Engineer: The target is a bacterial protein containing a polymerase nucleotidyl transferase domain, possibly shown here as that domain alone. What is its site like?

Analyst: It is mostly loops, mixing hydrophobic and acidic side chains. Every structure and binding verdict here comes from computation, not experiment.

Engineer: The target sequence is: MSLPTFDTHGNLPAGIHLATWQEVKEILAFNPRRQELLSGLKLACESLKQVGCPRIYIGGSFATNKEFPGDFDVCWADETVDLEKLAEIDPVLLDFKNQRAAQKAKYGGELFLASDIADLHFFEDYLAFFQKDKVRGNAKGIIAIDL

Our first baseline is a 69-residue minibinder: MAKNLSKEELEKVYDEVLEEILRENKNAEDAEEQLFRSVIDLRIAGLGKDRDLLRAFVERALKAIEENQ

The two are predicted to dock like this:
Amino acid sequence: MSLPTFDTHGNLPAGIHLATWQEVKEILAFNPRRQELLSGLKLACESLKQVGCPRIYIGGSFATNKEFPGDFDVCWADETVDLEKLAEIDPVLLDFKNQRAAQKAKYGGELFLASDIADLHFFEDYLAFFQKDKVRGNAKGIIAIDL
Amino acid sequence: MAKNLSKEELEKVYDEVLEEILRENKNAEDAEEQLFRSVIDLRIAGLGKDRDLLRAFVERALKAIEENQ
Repeated sequence: MSLPTFDTHGNLPAGIHLATWQEVKEILAFNPRRQELLSGLKLACESLKQVGCPRIYIGGSFATNKEFPGDFDVCWADETVDLEKLAEIDPVLLDFKNQRAAQKAKYGGELFLASDIADLHFFEDYLAFFQKDKVRGNAKGIIAIDL
Repeated sequence: MAKNLSKEELEKVYDEVLEEILRENKNAEDAEEQLFRSVIDLRIAGLGKDRDLLRAFVERALKAIEENQ
């Protein structure tokens, strides 16, 4: 099993945990809501794969043992991605207006560029931002899937 | 989208973005929100690839926004 057990706070242990879609399905899609979220994420990843995205990172409450996450939170490895082509084939993935309302409507969750700046004051990108438990101030684990 | 700009040309673009932010916003909260969006727009336009330069821009922009209070 490639994913470690959840810690006492319901988080994955600190680190980036590489998993397959099947492993994520078996471990994290344990109810119909989570299955729906995973289905929407997989659909978004079809567009990302077409434009050269090599990997996504799953964070937020979906990457915890929380029974009913409201959506998924993903950042995708953007540095080798053809952003002009992405804008042409799936502009929703580059639409961050209104708290990502278009992304939520189309895919059921929020997707960010991993290297975009999530916190201006610390110049912290989304990849680093996802690995922090903001409530407890410690590190938490996230999941990587290669596309 | 954007072509390869020299460092000096890119810094000029960043300065123009900051000038617009300070001109358009009366308070720091609104200016920081516009800065956040501008960094995303620069990234999408291919003008954020030099991470050190972008970081330096963000740092001086935040300082300028604070000093403009």

Substitutions are all in the binder, each made on the current baseline. What does p.Leu35Lys do?

Analyst: It is predicted to be very harmful. Leu35, in helix 2, rests against the target's Leu120, and with lysine no reliable pose emerges. A charged tip probably suits that hydrophobic neighbour poorly.

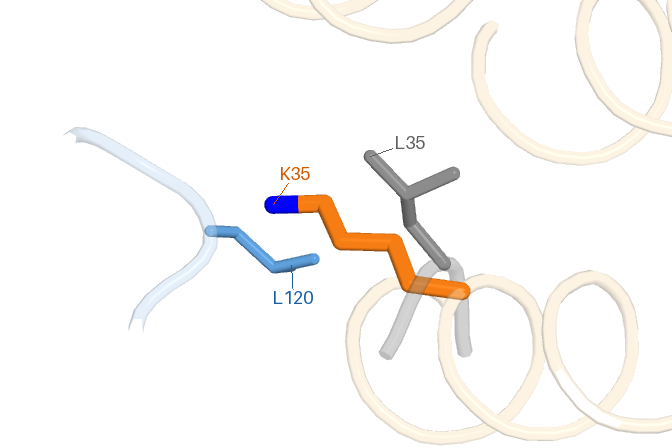
p.Leu35Lys laid onto the earlier pose beside Leu120, with the old side chain gray, the new one orange and target residues blue. In every panel, a dashed line is a polar contact in that particular model; only those that persist from model to model count as bonds in the text.

Engineer: And p.Phe36Val?

Analyst: That is predicted to be harmful. The helix 2 phenylalanine covers the target's Ala118 and Leu120, whereas the valine variant cannot be placed with confidence. Valine likely lacks the ring's reach and broad face.

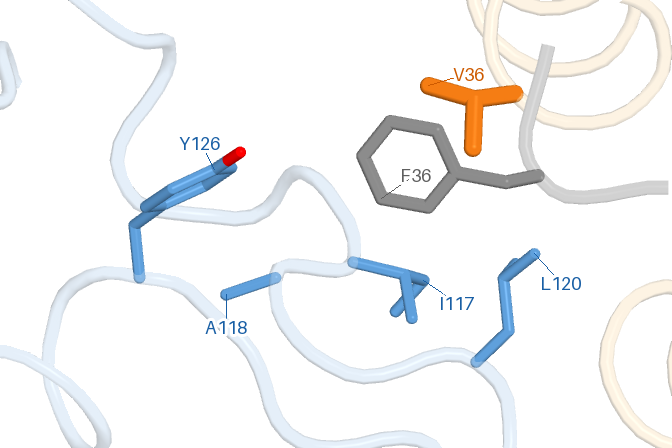
p.Phe36Val with the target's Ile117, Ala118, Leu120 and Tyr126.

Engineer: What about p.Asn4Gly?

Analyst: This substitution is predicted to be helpful, and becomes the baseline. Position 4 lies in a loop near the binder's N-terminus and makes no lasting target contact as either residue, so the contacts leave the gain unexplained.

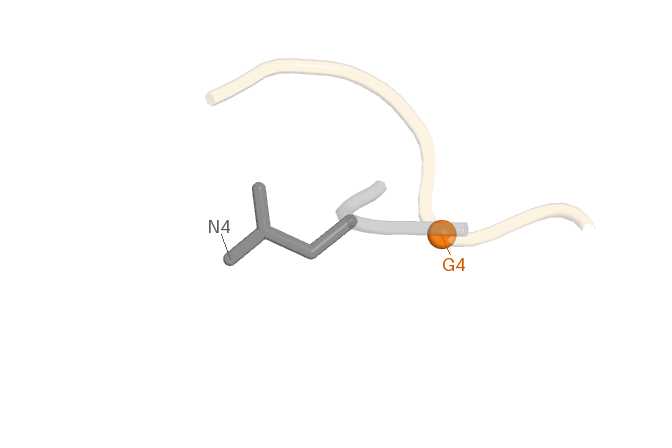
p.Asn4Gly, with no target residue near enough to draw.

Engineer: How does p.Arg55Val fare?

Analyst: It is predicted to be severely harmful. Arg55, in helix 3, leans on the target's Phe123, and with valine the pose becomes uncertain. Arginine's long chain and flat, charged end can lie along an aromatic ring, which may be what is missed.

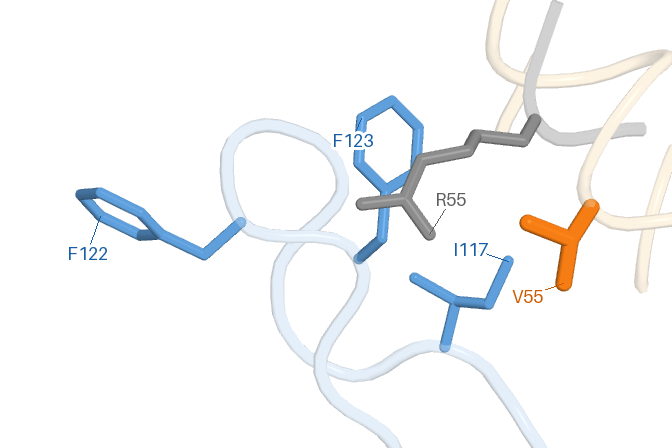
p.Arg55Val with the target's Ile117, Phe122 and Phe123.

Engineer: What happens with p.Leu62Asp?

Analyst: The variant is predicted to be very harmful. Leu62, further along helix 3, nestles against the target's Leu120 and His121. Aspartate yields no dependable pose, plausibly because it replaces a hydrophobic surface with a charge that is costly to bury.

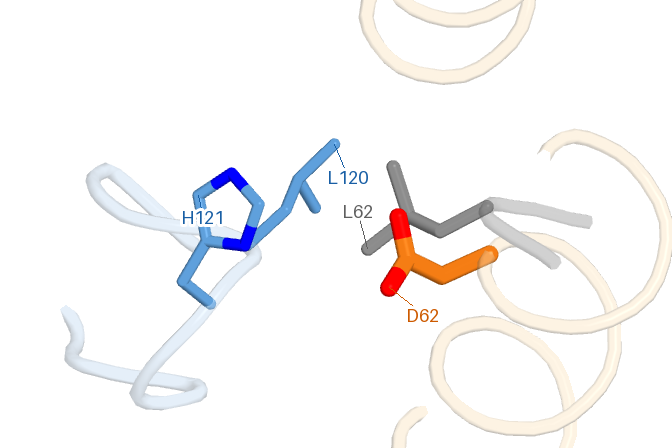
p.Leu62Asp with the target's Leu120 and His121.

Engineer: And p.Ile44Val?

Analyst: It too is predicted to be very harmful. Ile44, in helix 2, only grazes the target's Leu83, Leu94 and Phe96, and valine loses steady contact altogether. Reach may matter, though such light contacts hardly explain so large a drop.

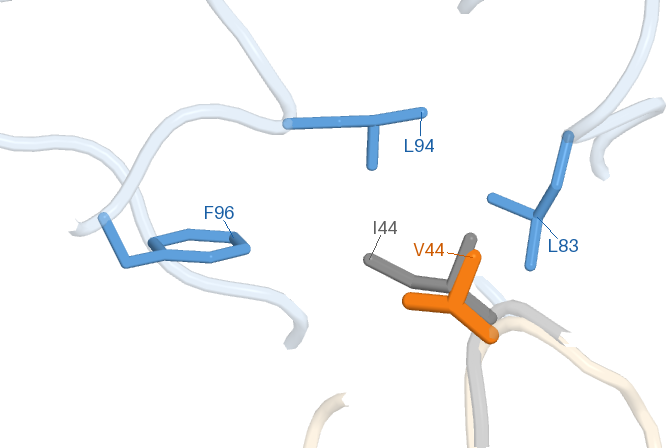
p.Ile44Val with the target's Leu83, Leu94 and Phe96.

Engineer: What does p.Arg37Thr do?

Analyst: It is predicted to be helpful, and joins Gly4 in the baseline. On helix 2, arginine brushes the target's Lys97, while threonine brushes Phe96. The binder's Glu33 gains a salt bridge to Arg100 and its Ile40 meets Asp116, though its Phe36 leaves Leu120. Removing a positive charge near the target's Lys97 and Arg100 may ease repulsion.

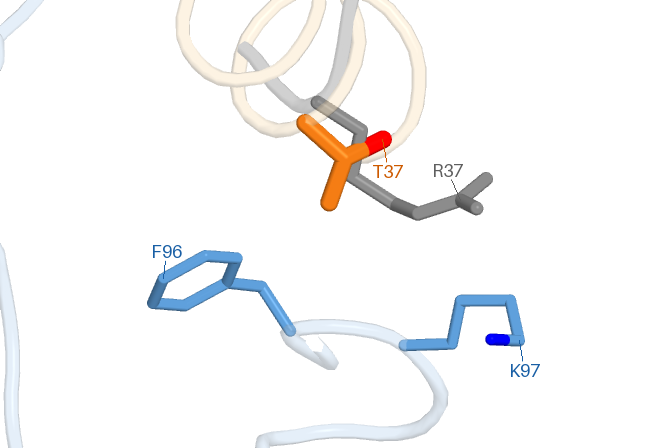
p.Arg37Thr with the target's Phe96 and Lys97.

Engineer: How about p.Val58Ala?

Analyst: That is predicted to be strongly harmful. Val58, in helix 3, fits against the target's Leu120 and Phe123, while alanine just skims Ile117 in a shifted pose. The binder's Arg43, Arg51 and Arg55 find new contacts, but its Glu32, Leu35 and Phe36 lose the target's His121, Leu120 and Ala118, respectively. Valine's bulk seems to keep the binder seated.

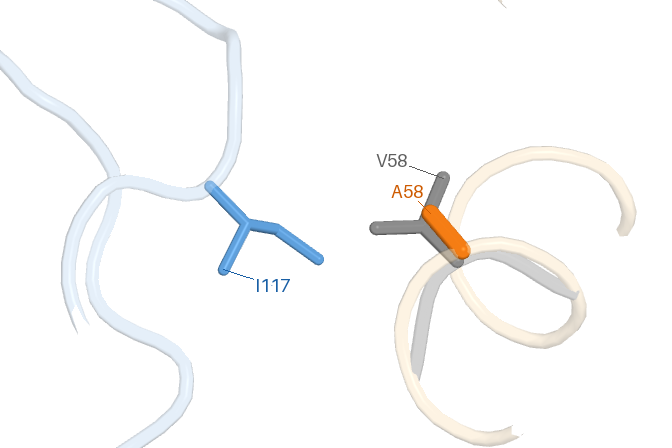
p.Val58Ala with the target's Ile117, the old binder laid onto the new pose.

Engineer: And p.Leu35Val?

Analyst: The substitution is predicted to be very harmful. Leucine's contact with the target's Leu120 again gives way to an uncertain pose. Since both lysine and valine fare badly, the position appears to need leucine's length as well as its hydrophobicity.

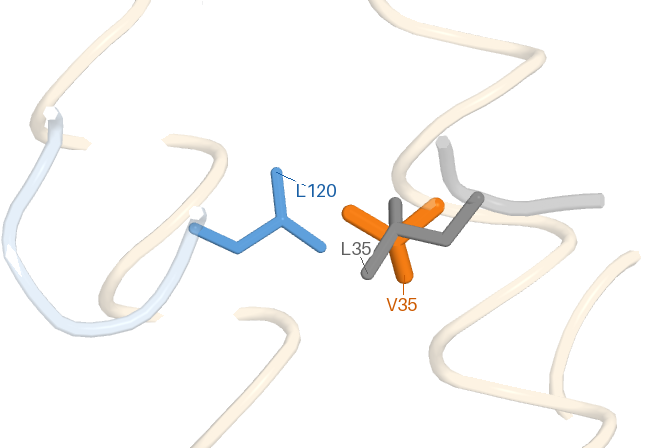
p.Leu35Val with the target's Leu120.

Engineer: What about p.Glu32Asp with p.Arg51Lys?

Analyst: Together they are predicted to be very harmful. Glu32, in helix 2, hydrogen-bonds to the target's His121, and Arg51, in helix 3, to the backbone of Ser115. In the variant's different pose, Asp32 merely grazes Leu120 and Lys51 has no steady partner. Both charges are preserved, suggesting that reach and geometry count, but neither substitution can be blamed alone.

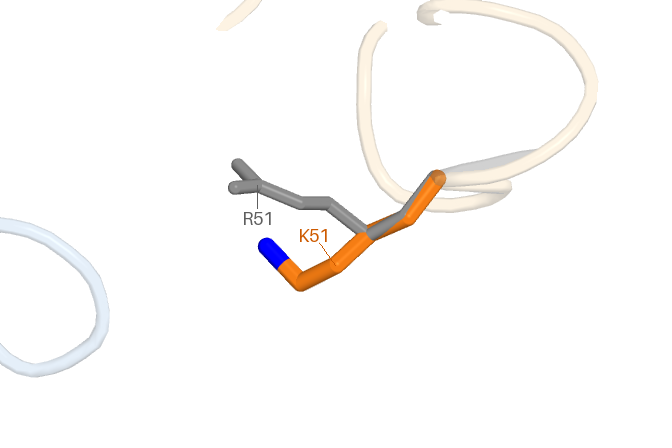
p.Arg51Lys, the old binder laid onto the new pose, with no target residue near enough to draw.

Engineer: How does p.Leu54Phe fare?

Analyst: It is predicted to be harmful. Both side chains sit against the target's Phe123 from helix 3, and the binder's Val39 even gains contact with Leu120. The contacts do not account for the loss, though the larger ring might fit less comfortably.

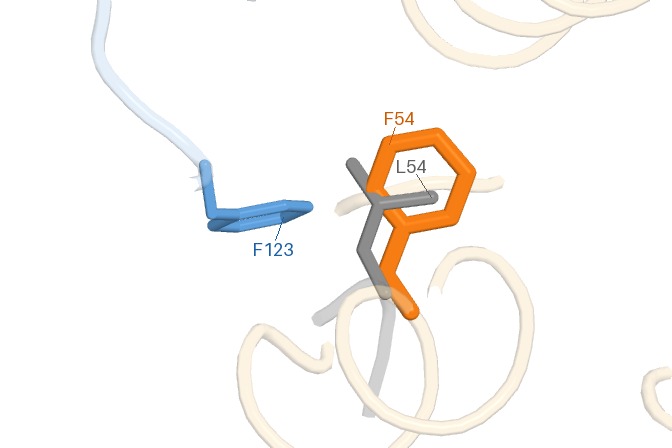
p.Leu54Phe with the target's Phe123.

Engineer: And p.Phe36Leu?

Analyst: This variant is predicted to be severely harmful. In the current baseline, Phe36 lies against the target's Ala118 and Tyr126. Leucine meets Leu120 instead, and the salt bridge from the binder's Glu33 to Arg100 disappears. Taken with the valine result, this suggests that a smaller aliphatic group cannot stand in for the ring.

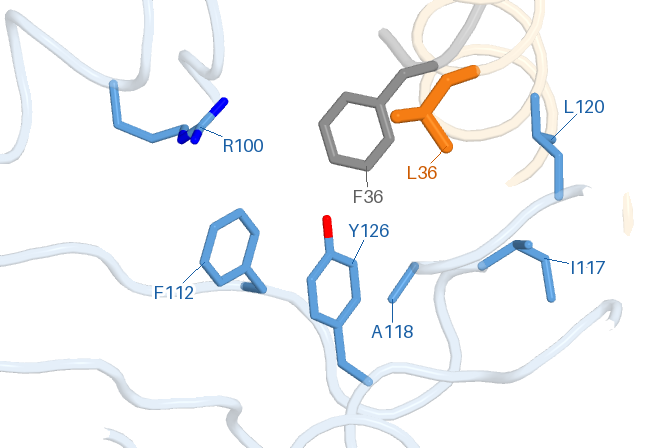
p.Phe36Leu with target residues including Arg100, Ala118, Leu120 and Tyr126.

Engineer: What do p.Glu32Gln and p.Arg51Thr do together?

Analyst: The pair is predicted to be very harmful. The binder adopts another pose, without these positions' hydrogen bonds to the target's His121 and Ser115. Gln32 only skims Ile117, and Thr51 holds no steady contact. Glutamine keeps glutamate's length without its charge, while threonine is much shorter than arginine, so either could be responsible.

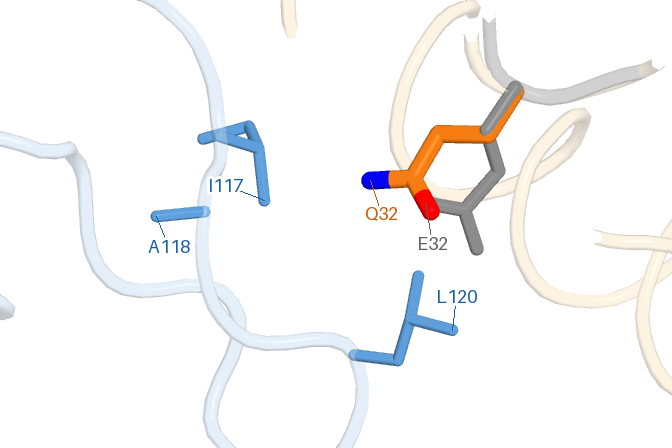
p.Glu32Gln with the target's Ile117, Ala118 and Leu120, the old binder laid onto the new pose.

Engineer: And p.Glu32Asn with p.Leu54Met?

Analyst: That combination is also predicted to be very harmful. The baseline's Glu32 bonds to the target's His121 and its Leu54 touches Phe123, but the variant has no trustworthy pose. Asparagine is shorter and uncharged, and methionine is more flexible than leucine; their effects cannot be separated.

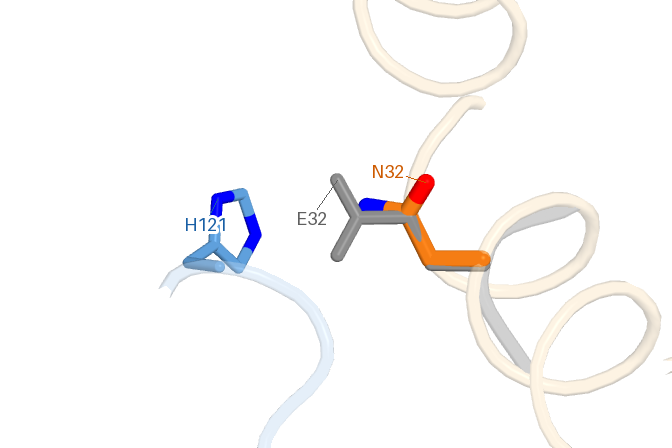
p.Glu32Asn laid onto the earlier pose, with the target's His121.

Engineer: What happens with p.Ile44Met?

Analyst: It is predicted to be harmless, about level with the baseline, which keeps isoleucine. By now Ile44 rests on the target's Leu94 and Phe96, and methionine retains Leu94. Unlike valine, it is presumably long enough to reach this hydrophobic patch.

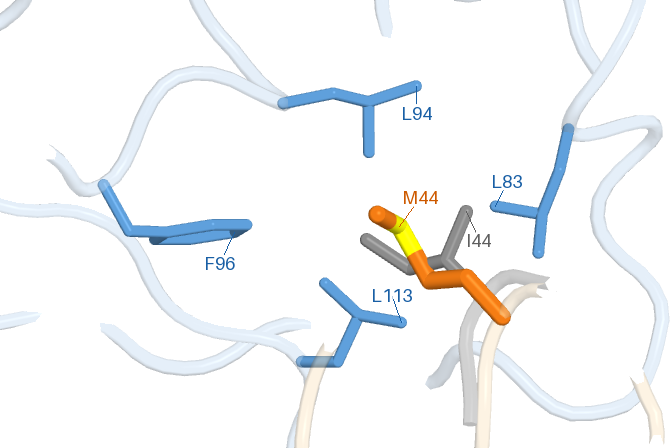
p.Ile44Met with the target's Leu83, Leu94, Phe96 and Leu113.

Engineer: How about p.Leu62Ile?

Analyst: This is predicted to be harmful, though less so than aspartate. Isoleucine keeps leucine's contacts with the target's Leu120 and His121, so they offer no explanation. Branching next to the backbone may suit the helix or the local fit less well.

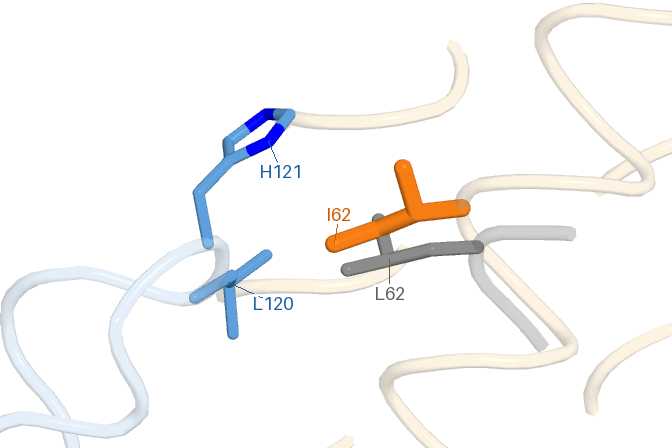
p.Leu62Ile with the target's Leu120 and His121.

Engineer: And p.Glu33Asp?

Analyst: It is predicted to be strongly harmful. Glu33, in helix 2, forms a salt bridge with the target's Arg100. Aspartate, in a changed pose, only brushes Phe96, Lys97 and Asn98. The charge is the same, so the shorter reach is a likely cause.

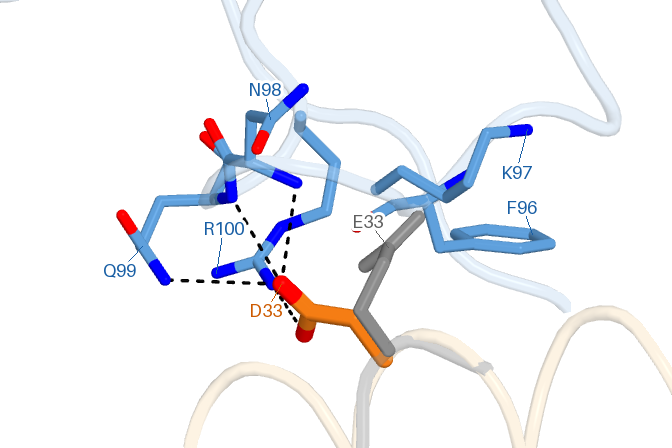
p.Glu33Asp with the target's Phe96 through Arg100, the old binder laid onto the new pose.

Engineer: What about p.Arg51Glu with p.Arg55Glu?

Analyst: Jointly they are predicted to be very harmful. Position 51 loses its hydrogen bond to the target's Ser115 backbone and has no steady contact, while Glu55 still lies against Phe123. Glutamate cannot donate that bond, and added negative charge may clash with this acidic region, but neither substitution is isolated.

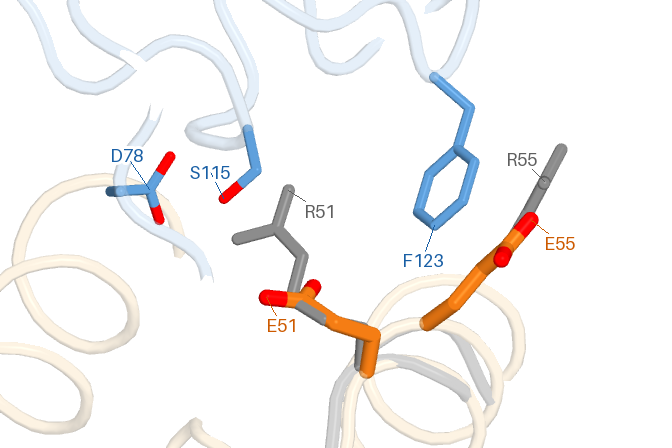
p.Arg51Glu and p.Arg55Glu with the target's Asp78, Ser115 and Phe123, the old binder laid onto the new pose.

Engineer: How do p.Thr37Tyr and p.Ile40Ser fare?

Analyst: The pair is predicted to be helpful, and becomes the baseline. Tyr37 settles against the target's Phe96, which threonine only brushed. Ile40, also in helix 2, pressed on Phe96 and Asp116, whereas Ser40 hydrogen-bonds to Asp116. The binder's Phe36 regains Leu120 and leaves Tyr126, its Glu33 loses the bridge to Arg100, and its Arg43 loses a hydrogen bond to Ser115. Ring against ring and hydroxyl against carboxylate both make chemical sense, but the credit cannot be divided.

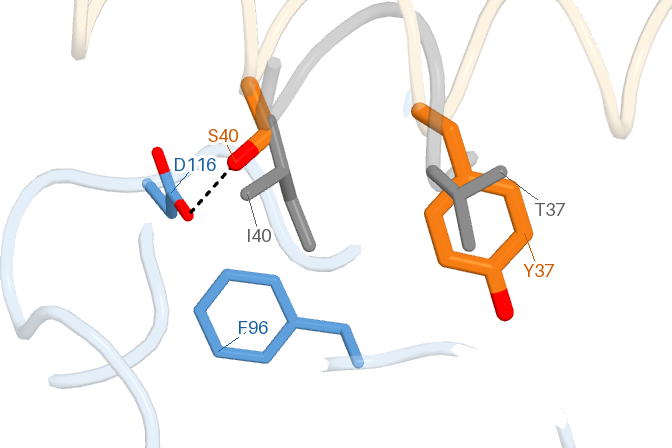
p.Thr37Tyr and p.Ile40Ser with the target's Phe96 and Asp116.

Engineer: Which design is best overall?

Analyst: That one, carrying p.Asn4Gly, p.Arg37Tyr and p.Ile40Ser relative to the start. It is predicted to bind far better than the starting design, with a confidently modelled interface.

Its sequence is: MAKGLSKEELEKVYDEVLEEILRENKNAEDAEEQLFYSVSDLRIAGLGKDRDLLRAFVERALKAIEENQ

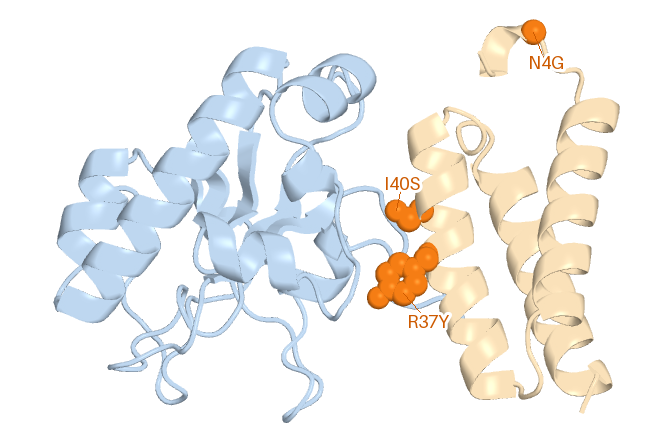
The final complex, with the target pale blue, the binder pale orange and side chains that differ from the start as orange spheres.

Engineer: So what does this target want from a binder?

Analyst: The predictions favor a closely fitted hydrophobic surface over the target's loop from Ile117 to Phe123. The binder's Leu35, Phe36, Val58 and Leu62 surround Leu120, while its Leu54, Val58 and the long chain of Arg55 meet Phe123. Its Val39 touches Ile117. Position 36 appears to need its ring, and position 44 a hydrophobic side chain longer than valine.

Around that surface, the predictions favor matched polar partners: the binder's Glu32 for the target's His121, Arg51 for the Ser115 backbone, and Arg43 for salt bridges to Asp78 and Asp116. Arg43 is never varied, and Glu32 and Arg51 change only in pairs, so their individual worth is uncertain. The binder's Tyr37 on Phe96 and Ser40 at Asp116 are favored as a pair.

They disfavor charge at binder positions 35 and 62, smaller side chains at 35, 36, 55 or 58, and making 51 and 55 both acidic. Even conservative substitutions, such as isoleucine at 62, phenylalanine at 54 or aspartate at 33, are predicted to weaken binding, so length and shape seem to matter alongside chemical class.